Interviewer: The target is an acyl-CoA thioesterase, or possibly one domain of it, and the binder is an 89-residue minibinder.

Target sequence: MKKARATFRVRYGETDRMGGVYYANYVAWFEMGRSALMREAGCPYSQLEKDGCILPVVEAYCKYRYPARYDDHLVMETWLTRLSKRDLTFSYRILRDGRVLAEGYTRHIPVDPEGRRICVPSHLFPLLEPYLDISGV

Starting binder: GLDMKRFFEAFKEFEDVANEKGLEGPLSGEVKIYYSKKKKKFVIDQVLELKVGDLTLRVDLRGKPEKERNKLFNEFMERAEKIIEKLEQ

Structure prediction before any mutation:
Amino acid sequence: MKKARATFRVRYGETDRMGGVYYANYVAWFEMGRSALMREAGCPYSQLEKDGCILPVVEAYCKYRYPARYDDHLVMETWLTRLSKRDLTFSYRILRDGRVLAEGYTRHIPVDPEGRRICVPSHLFPLLEPYLDISGV
Amino acid sequence: GLDMKRFFEAFKEFEDVANEKGLEGPLSGEVKIYYSKKKKKFVIDQVLELKVGDLTLRVDLRGKPEKERNKLFNEFMERAEKIIEKLEQ
Repeated sequence: MKKARATFRVRYGETDRMGGVYYANYVAWFEMGRSALMREAGCPYSQLEKDGCILPVVEAYCKYRYPARYDDHLVMETWLTRLSKRDLTFSYRILRDGRVLAEGYTRHIPVDPEGRRICVPSHLFPLLEPYLDISGV
Repeated sequence: GLDMKRFFEAFKEFEDVANEKGLEGPLSGEVKIYYSKKKKKFVIDQVLELKVGDLTLRVDLRGKPEKERNKLFNEFMERAEKIIEKLEQ
């Protein structure tokens, strides 16, 4: 099973937002992680949306263990824990020096531009299956 | 929304106390965010927890109106901060 990896540095504005909570930062970083996965897999979100498939987040979960701090060097690991015609779930792990700071998932349901439910396009399955964790489910 | 900077500051102080005293802690917090078709927006369900040794502070904010969530969060934070202050003495 493959995991997409992205590295980034926590920016000053990400730690200085009033009412911008820590989980909002993690959820935003989750988006960066899944965007990198989709790009690496050969199905970037920009192309998928041009083809009429939009993958809104319908559920997000974040378990945080340690706060990220300004100027931390973080690693985002992203993979899939569910891939079906009706939905998909990305899972995430954020690390600092090998220690897990946070982990979580986002669940997505495919829709057309009018917001009507559709199936996950069949051509995505062979592209995304290498990232699917079959050991846990 | 909730002042999560205040929570993370307390979390860090609990971590420091736990390390100093050789105790287990702190435990993570959790948040679940889901899209509500009825409300046409994301809903935030949180359980916050701070632990040092055998002491556990927990607040369950799930399913509560905003005013009640803020009140419970503030009470939780006041308890956490008092405990940190006492433990650092």

What does the site look like?

Designer: It includes a target strand from V58 to Y64, the loop from R65 to R69, helical Y22 and Y23, and nearby R96 and R99. All structures and outcomes here come from computation, not experiment. The starting binder has no reliable predicted placement.

Interviewer: What does M4Y do, in the binder's first helix?

Designer: It ranks level with the start, which remains our template, the best design so far. Neither version docks convincingly, so there are no contacts to compare.

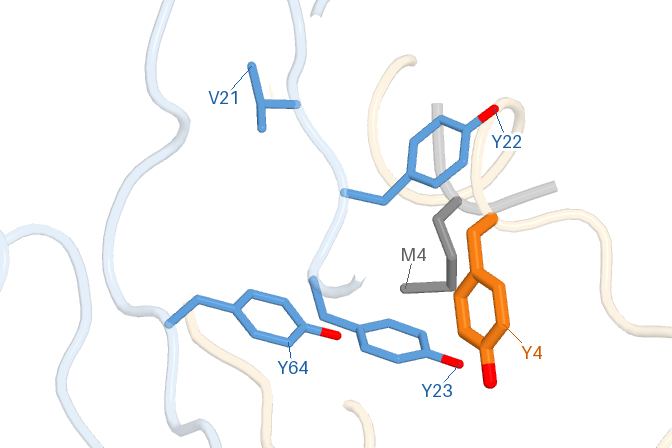
M4Y near target V21, Y22, Y23 and Y64, with the old side chain gray, the new one orange and target residues blue. Dashes in these pictures mark polar contacts in a single prediction; a bond that most other predictions lack is treated as absent in the text.

Interviewer: And F8N, a turn along?

Designer: It scores about the same. Swapping the ring for a small amide leaves the placement uncertain.

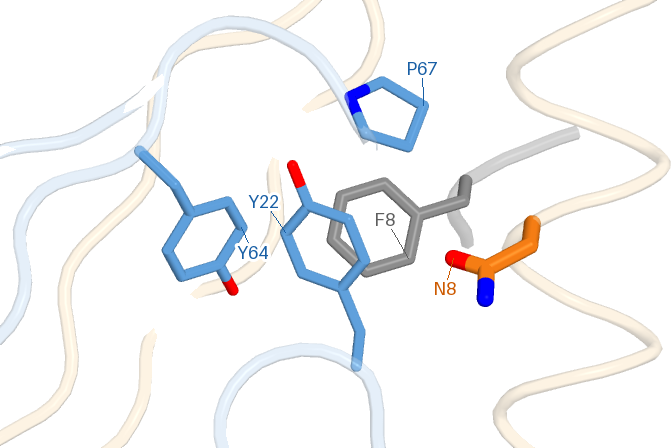
F8N with target Y22, Y64 and P67.

Interviewer: What about I33S, in the first strand?

Designer: That ranks worse. Serine favors strands less than isoleucine does, which may matter, but there is no trustworthy pose to check.

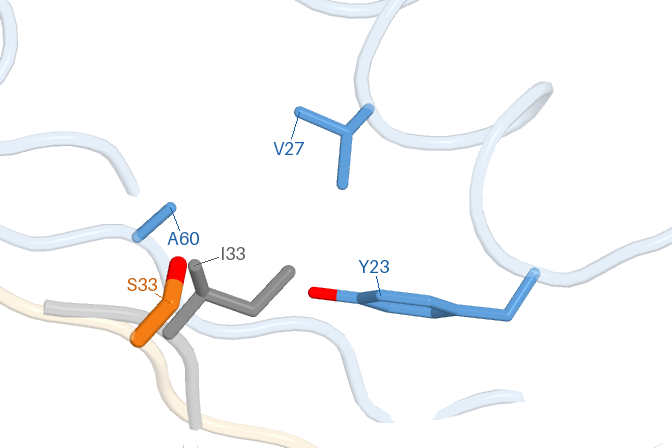
I33S with target Y23, V27 and A60.

Interviewer: V31P, in the same strand?

Designer: It is predicted to be damaging. Proline lacks the backbone NH used in strand pairing, a plausible cause, though the binding mode is still unresolved.

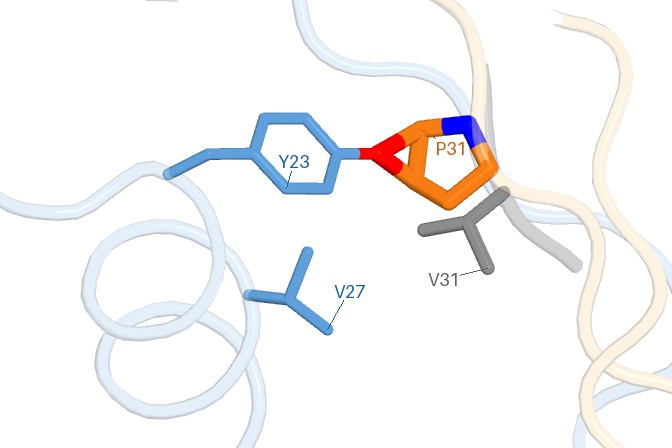
V31P with target Y23 and V27, the old binder overlaid on the new pose.

Interviewer: How does F11M fare, in the first helix?

Designer: It scores far above the start and becomes the template. A definite pose emerges, with M11 nestled against target Y64, R65, Y66 and P67. Flexible methionine may follow that strand-to-loop junction better than a rigid ring can.

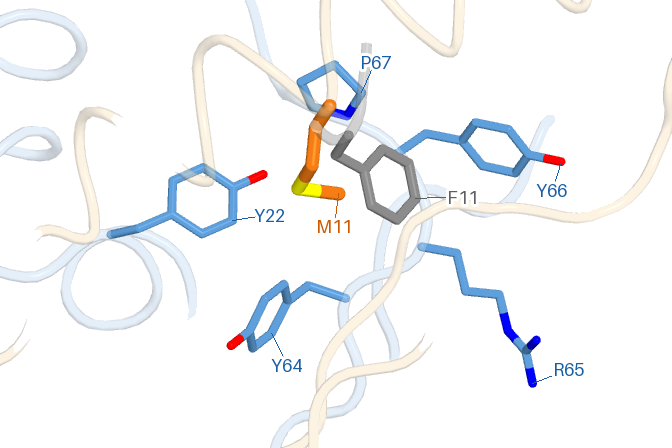
F11M with target Y22, Y64, R65, Y66 and P67.

Interviewer: Next is E30M, in the first strand.

Designer: It ranks far worse. Both side chains lie against target Y61 and K63, but methionine drops glutamate's hydrogen bond to Y61. Binder M11 and P26 also lose target R65, and binder E15 loses Y66. Binder Y35 gains a backbone hydrogen bond with target V58, while binder K37 nears the like-charged target R117. I infer that the polar contact helps hold the binder in position.

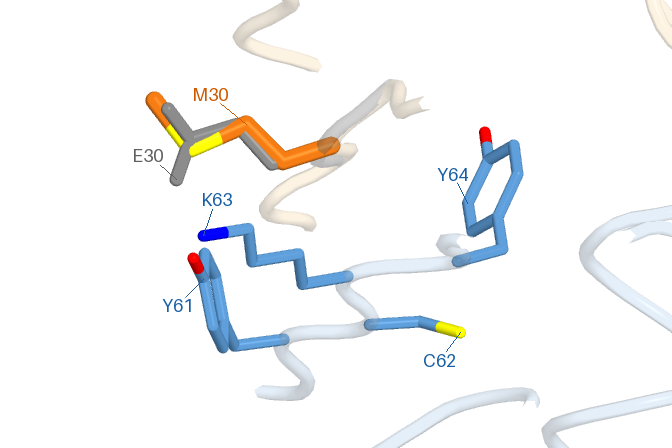
E30M with target Y61, C62, K63 and Y64.

Interviewer: And P26T, earlier in that strand?

Designer: This is expected to enhance affinity, and the template becomes F11M+P26T. Proline touches target R65 and Y66, threonine only Y66, and binder E15 loses Y66. Those contacts don't explain the gain; removing proline's backbone constraint might.

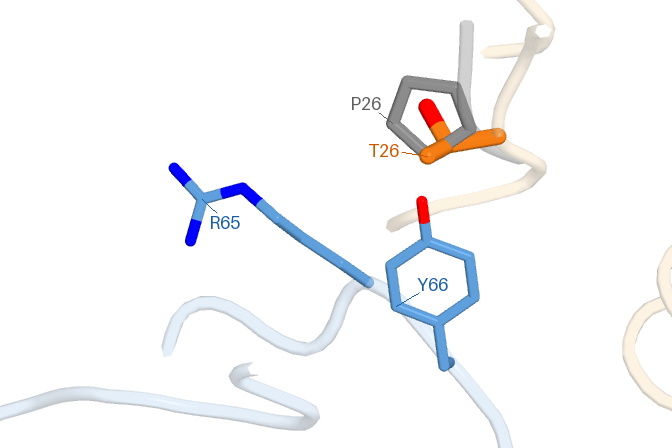
P26T with target R65 and Y66.

Interviewer: What happens with F42W, in the second strand?

Designer: It is predicted to be tolerated, but isn't kept. Tryptophan rests on target V58, which phenylalanine only grazes, while binder M4 loses target Y23. The extra bulk brings no net benefit.

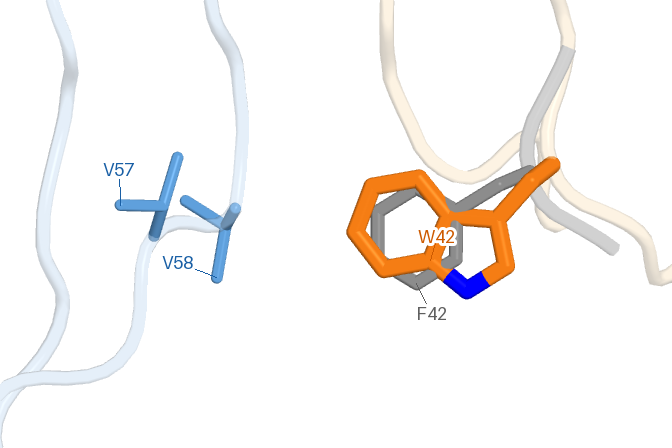
F42W with target V57 and V58.

Interviewer: Back at binder position 26, what about T26S?

Designer: It scores level, so threonine stays. Serine gives up target Y66 and just brushes R65, and binder M4 loses Y23. That suggests threonine's packing is dispensable, and fits the idea that removing proline is what helps.

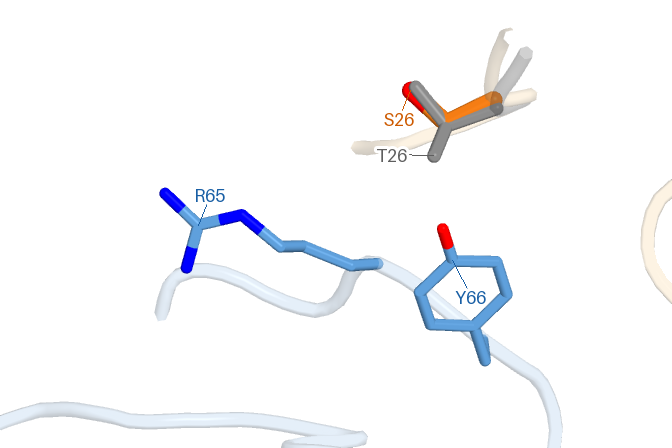
T26S with target R65 and Y66.

Interviewer: And its neighbor, with G25A?

Designer: The ranking hardly moves. Glycine skims target Y66, while alanine makes no lasting contact. Binder F8 gains target A68 and E15 gains Y66, but M4 loses Y23 and M11 loses R65, shifts that may cancel out.

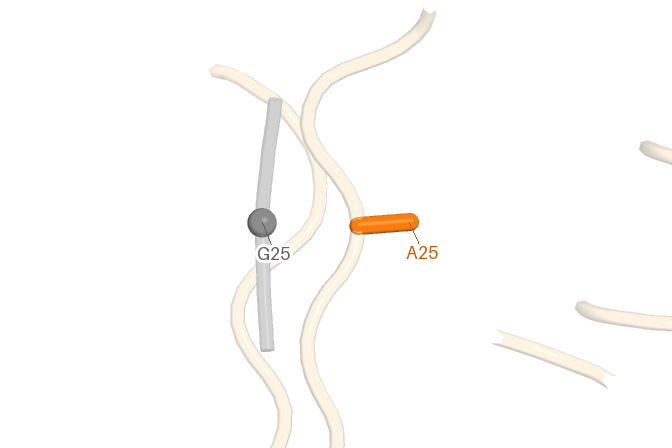
G25A, with no target residue close enough to draw.

Interviewer: How about K12I, in the first helix?

Designer: It ranks alongside the template, which stays. Lysine lies against target P67 and R69, with a backbone hydrogen bond to R69. Isoleucine keeps P67 and trades R69 for target M18, apparently an even exchange.

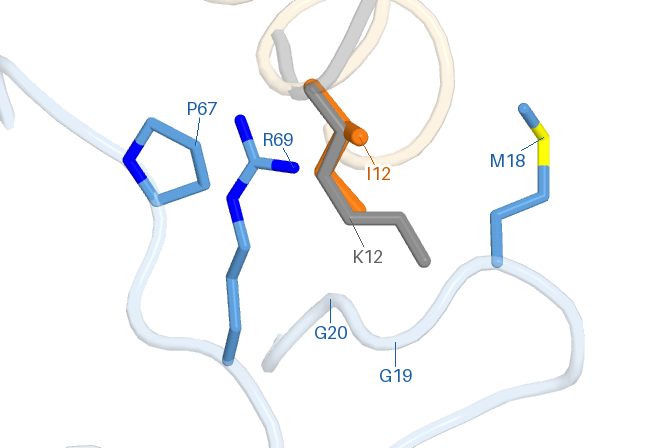
K12I with target M18, G19, G20, P67 and R69.

Interviewer: What does F7L do in that helix?

Designer: It is expected to reduce affinity. Both residues contact target Y64, so the difference isn't obvious. Perhaps a flat ring covers the tyrosine better than branched leucine does.

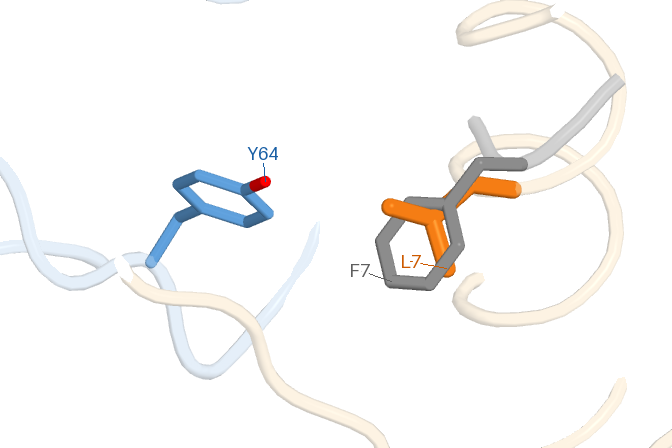
F7L with target Y64.

Interviewer: K5E reverses a charge on the same helix. With what result?

Designer: It scores much the same and isn't adopted. Lysine only grazes target D16, and glutamate grazes target D16, R17 and M18. Such glancing contact probably makes the charge unimportant.

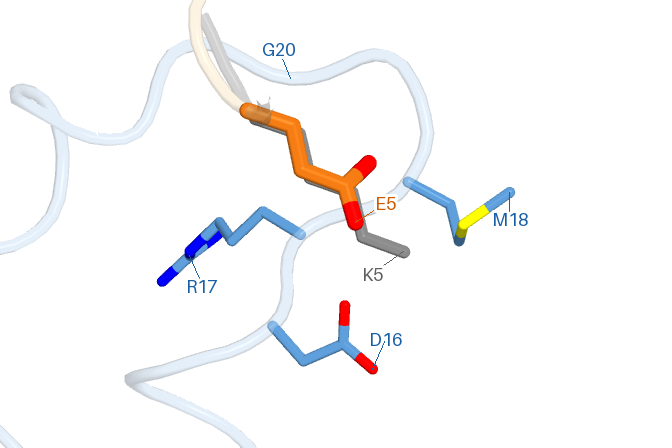
K5E with target D16, R17, M18 and G20.

Interviewer: And F8Q, revisiting that helix position?

Designer: The mutation is predicted to be tolerated, without improving the template. Glutamine leans on target Y22 as phenylalanine does. Binder M11 gains Y22 and E15 gains Y66, while M4 loses Y23. A ring seems optional here.

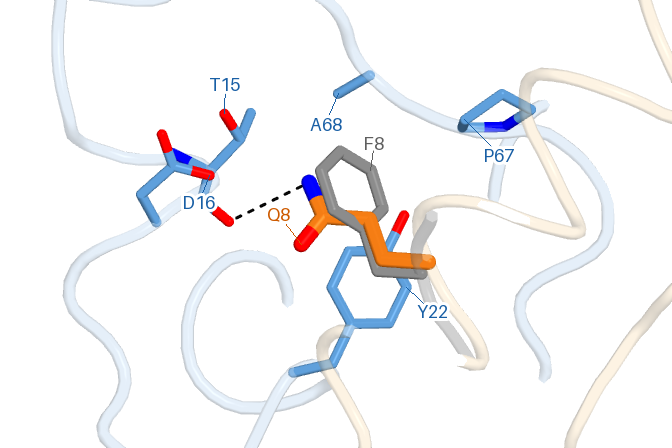
F8Q with target T15, D16, Y22, P67 and A68.

Interviewer: What about E15Y, further along the helix?

Designer: It scores below the template. Glutamate touches target P67 and forms salt bridges with R69, R96 and R99. Tyrosine lies along R65, Y66 and P67 and hydrogen-bonds to the R65 backbone, but forfeits the salt bridges. Binder M4 also loses Y23, and T26 loses Y66. The added packing apparently can't replace the charge.

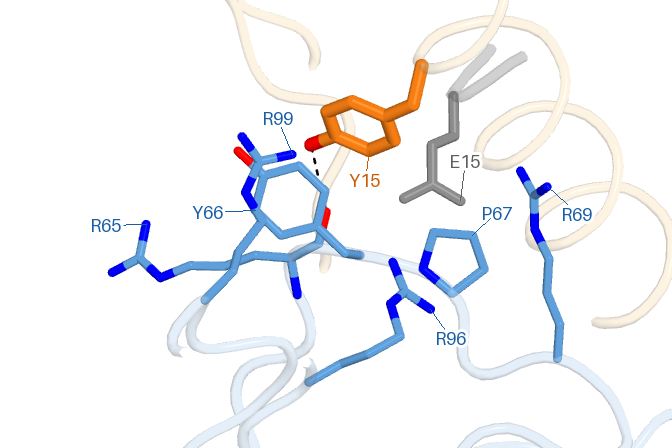
E15Y with target R65, Y66, P67, R69, R96 and R99.

Interviewer: And E15N?

Designer: It ranks worse too. Asparagine keeps target P67, and binder K5 picks up target G19, but the salt bridges are gone. With both neutral replacements falling short, the arginine cluster likely needs an acidic partner.

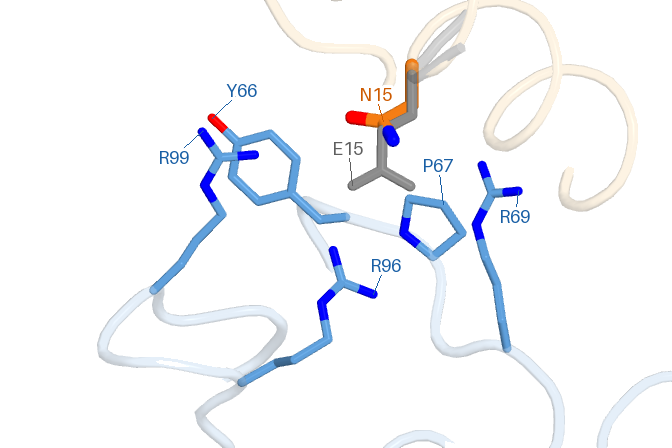
E15N with target Y66, P67, R69, R96 and R99.

Interviewer: How does G29N fare, in the first strand?

Designer: The prediction is that it's damaging. The backbone hydrogen bond with target Y64 survives and asparagine adds packing there, but binder V31 stops packing against target C62. A side chain may nudge the paired strands out of their close fit.

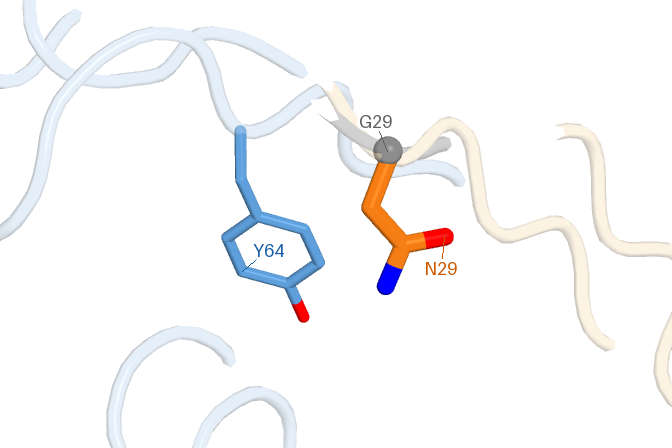
G29N with target Y64.

Interviewer: And F8L, in the first helix?

Designer: It scores below the template. Leucine keeps target Y22 and also reaches Y64, while binder F7 loses Y64 and V31 loses its packing on C62. Since glutamine is tolerated, the likely problem is leucine's branched shape disturbing its neighbors, rather than the missing ring.

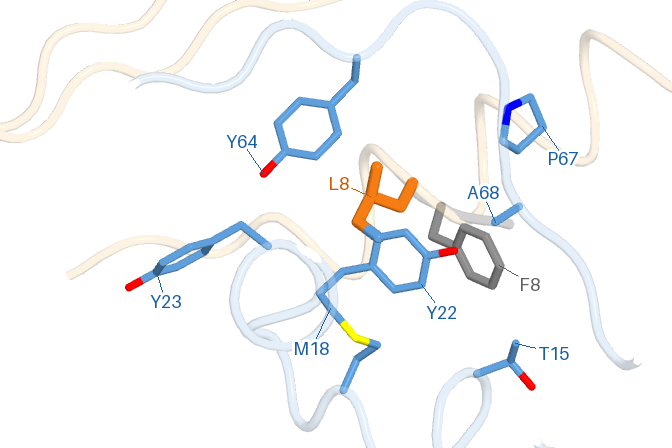
F8L with target T15, M18, Y22, Y23, Y64, P67 and A68.

Interviewer: Which design is best overall?

Designer: F11M+P26T, which ranks far better than the start and has a confidently predicted interface.

Its sequence: GLDMKRFFEAMKEFEDVANEKGLEGTLSGEVKIYYSKKKKKFVIDQVLELKVGDLTLRVDLRGKPEKERNKLFNEFMERAEKIIEKLEQ

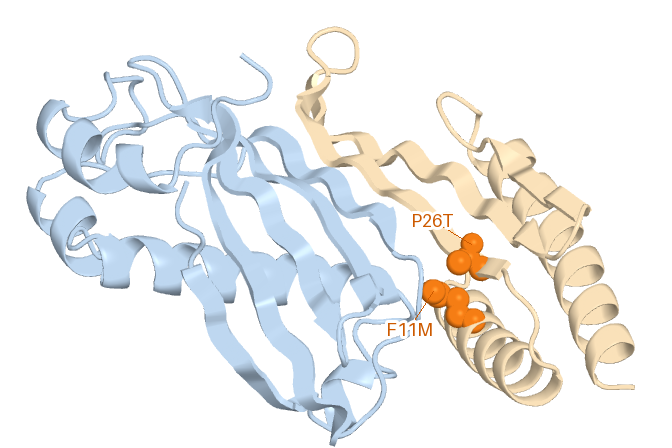
The final complex, with the target pale blue, the binder pale orange and side chains that differ from the start as orange spheres.

Interviewer: So what does this target want from a binder?

Designer: The predictions favor a paired strand with a helix beside it. Binder G29, V31 and I33 form backbone hydrogen bonds with target Y64, C62 and A60. That strand does best with glycine at 29, a hydrogen-bonding glutamate at 30 facing target Y61, and threonine or serine at 26. Binder K32 adds a salt bridge to target E59, though no round tests it.

On the helix, they favor methionine at 11 against target Y64 through P67, an aromatic ring at 7 against Y64, and an acid at 15 for R69, R96 and R99. Binder D16 also pairs with target R69. Binder positions 5, 12, 25 and 42 accept the substitutions tried, and 8 takes phenylalanine or glutamine.

The things to avoid are proline at 26 or 31, serine at 33, leucine at 7 or 8, asparagine at 29, and trading E15 or E30 for neutral side chains, even ones that keep or add packing.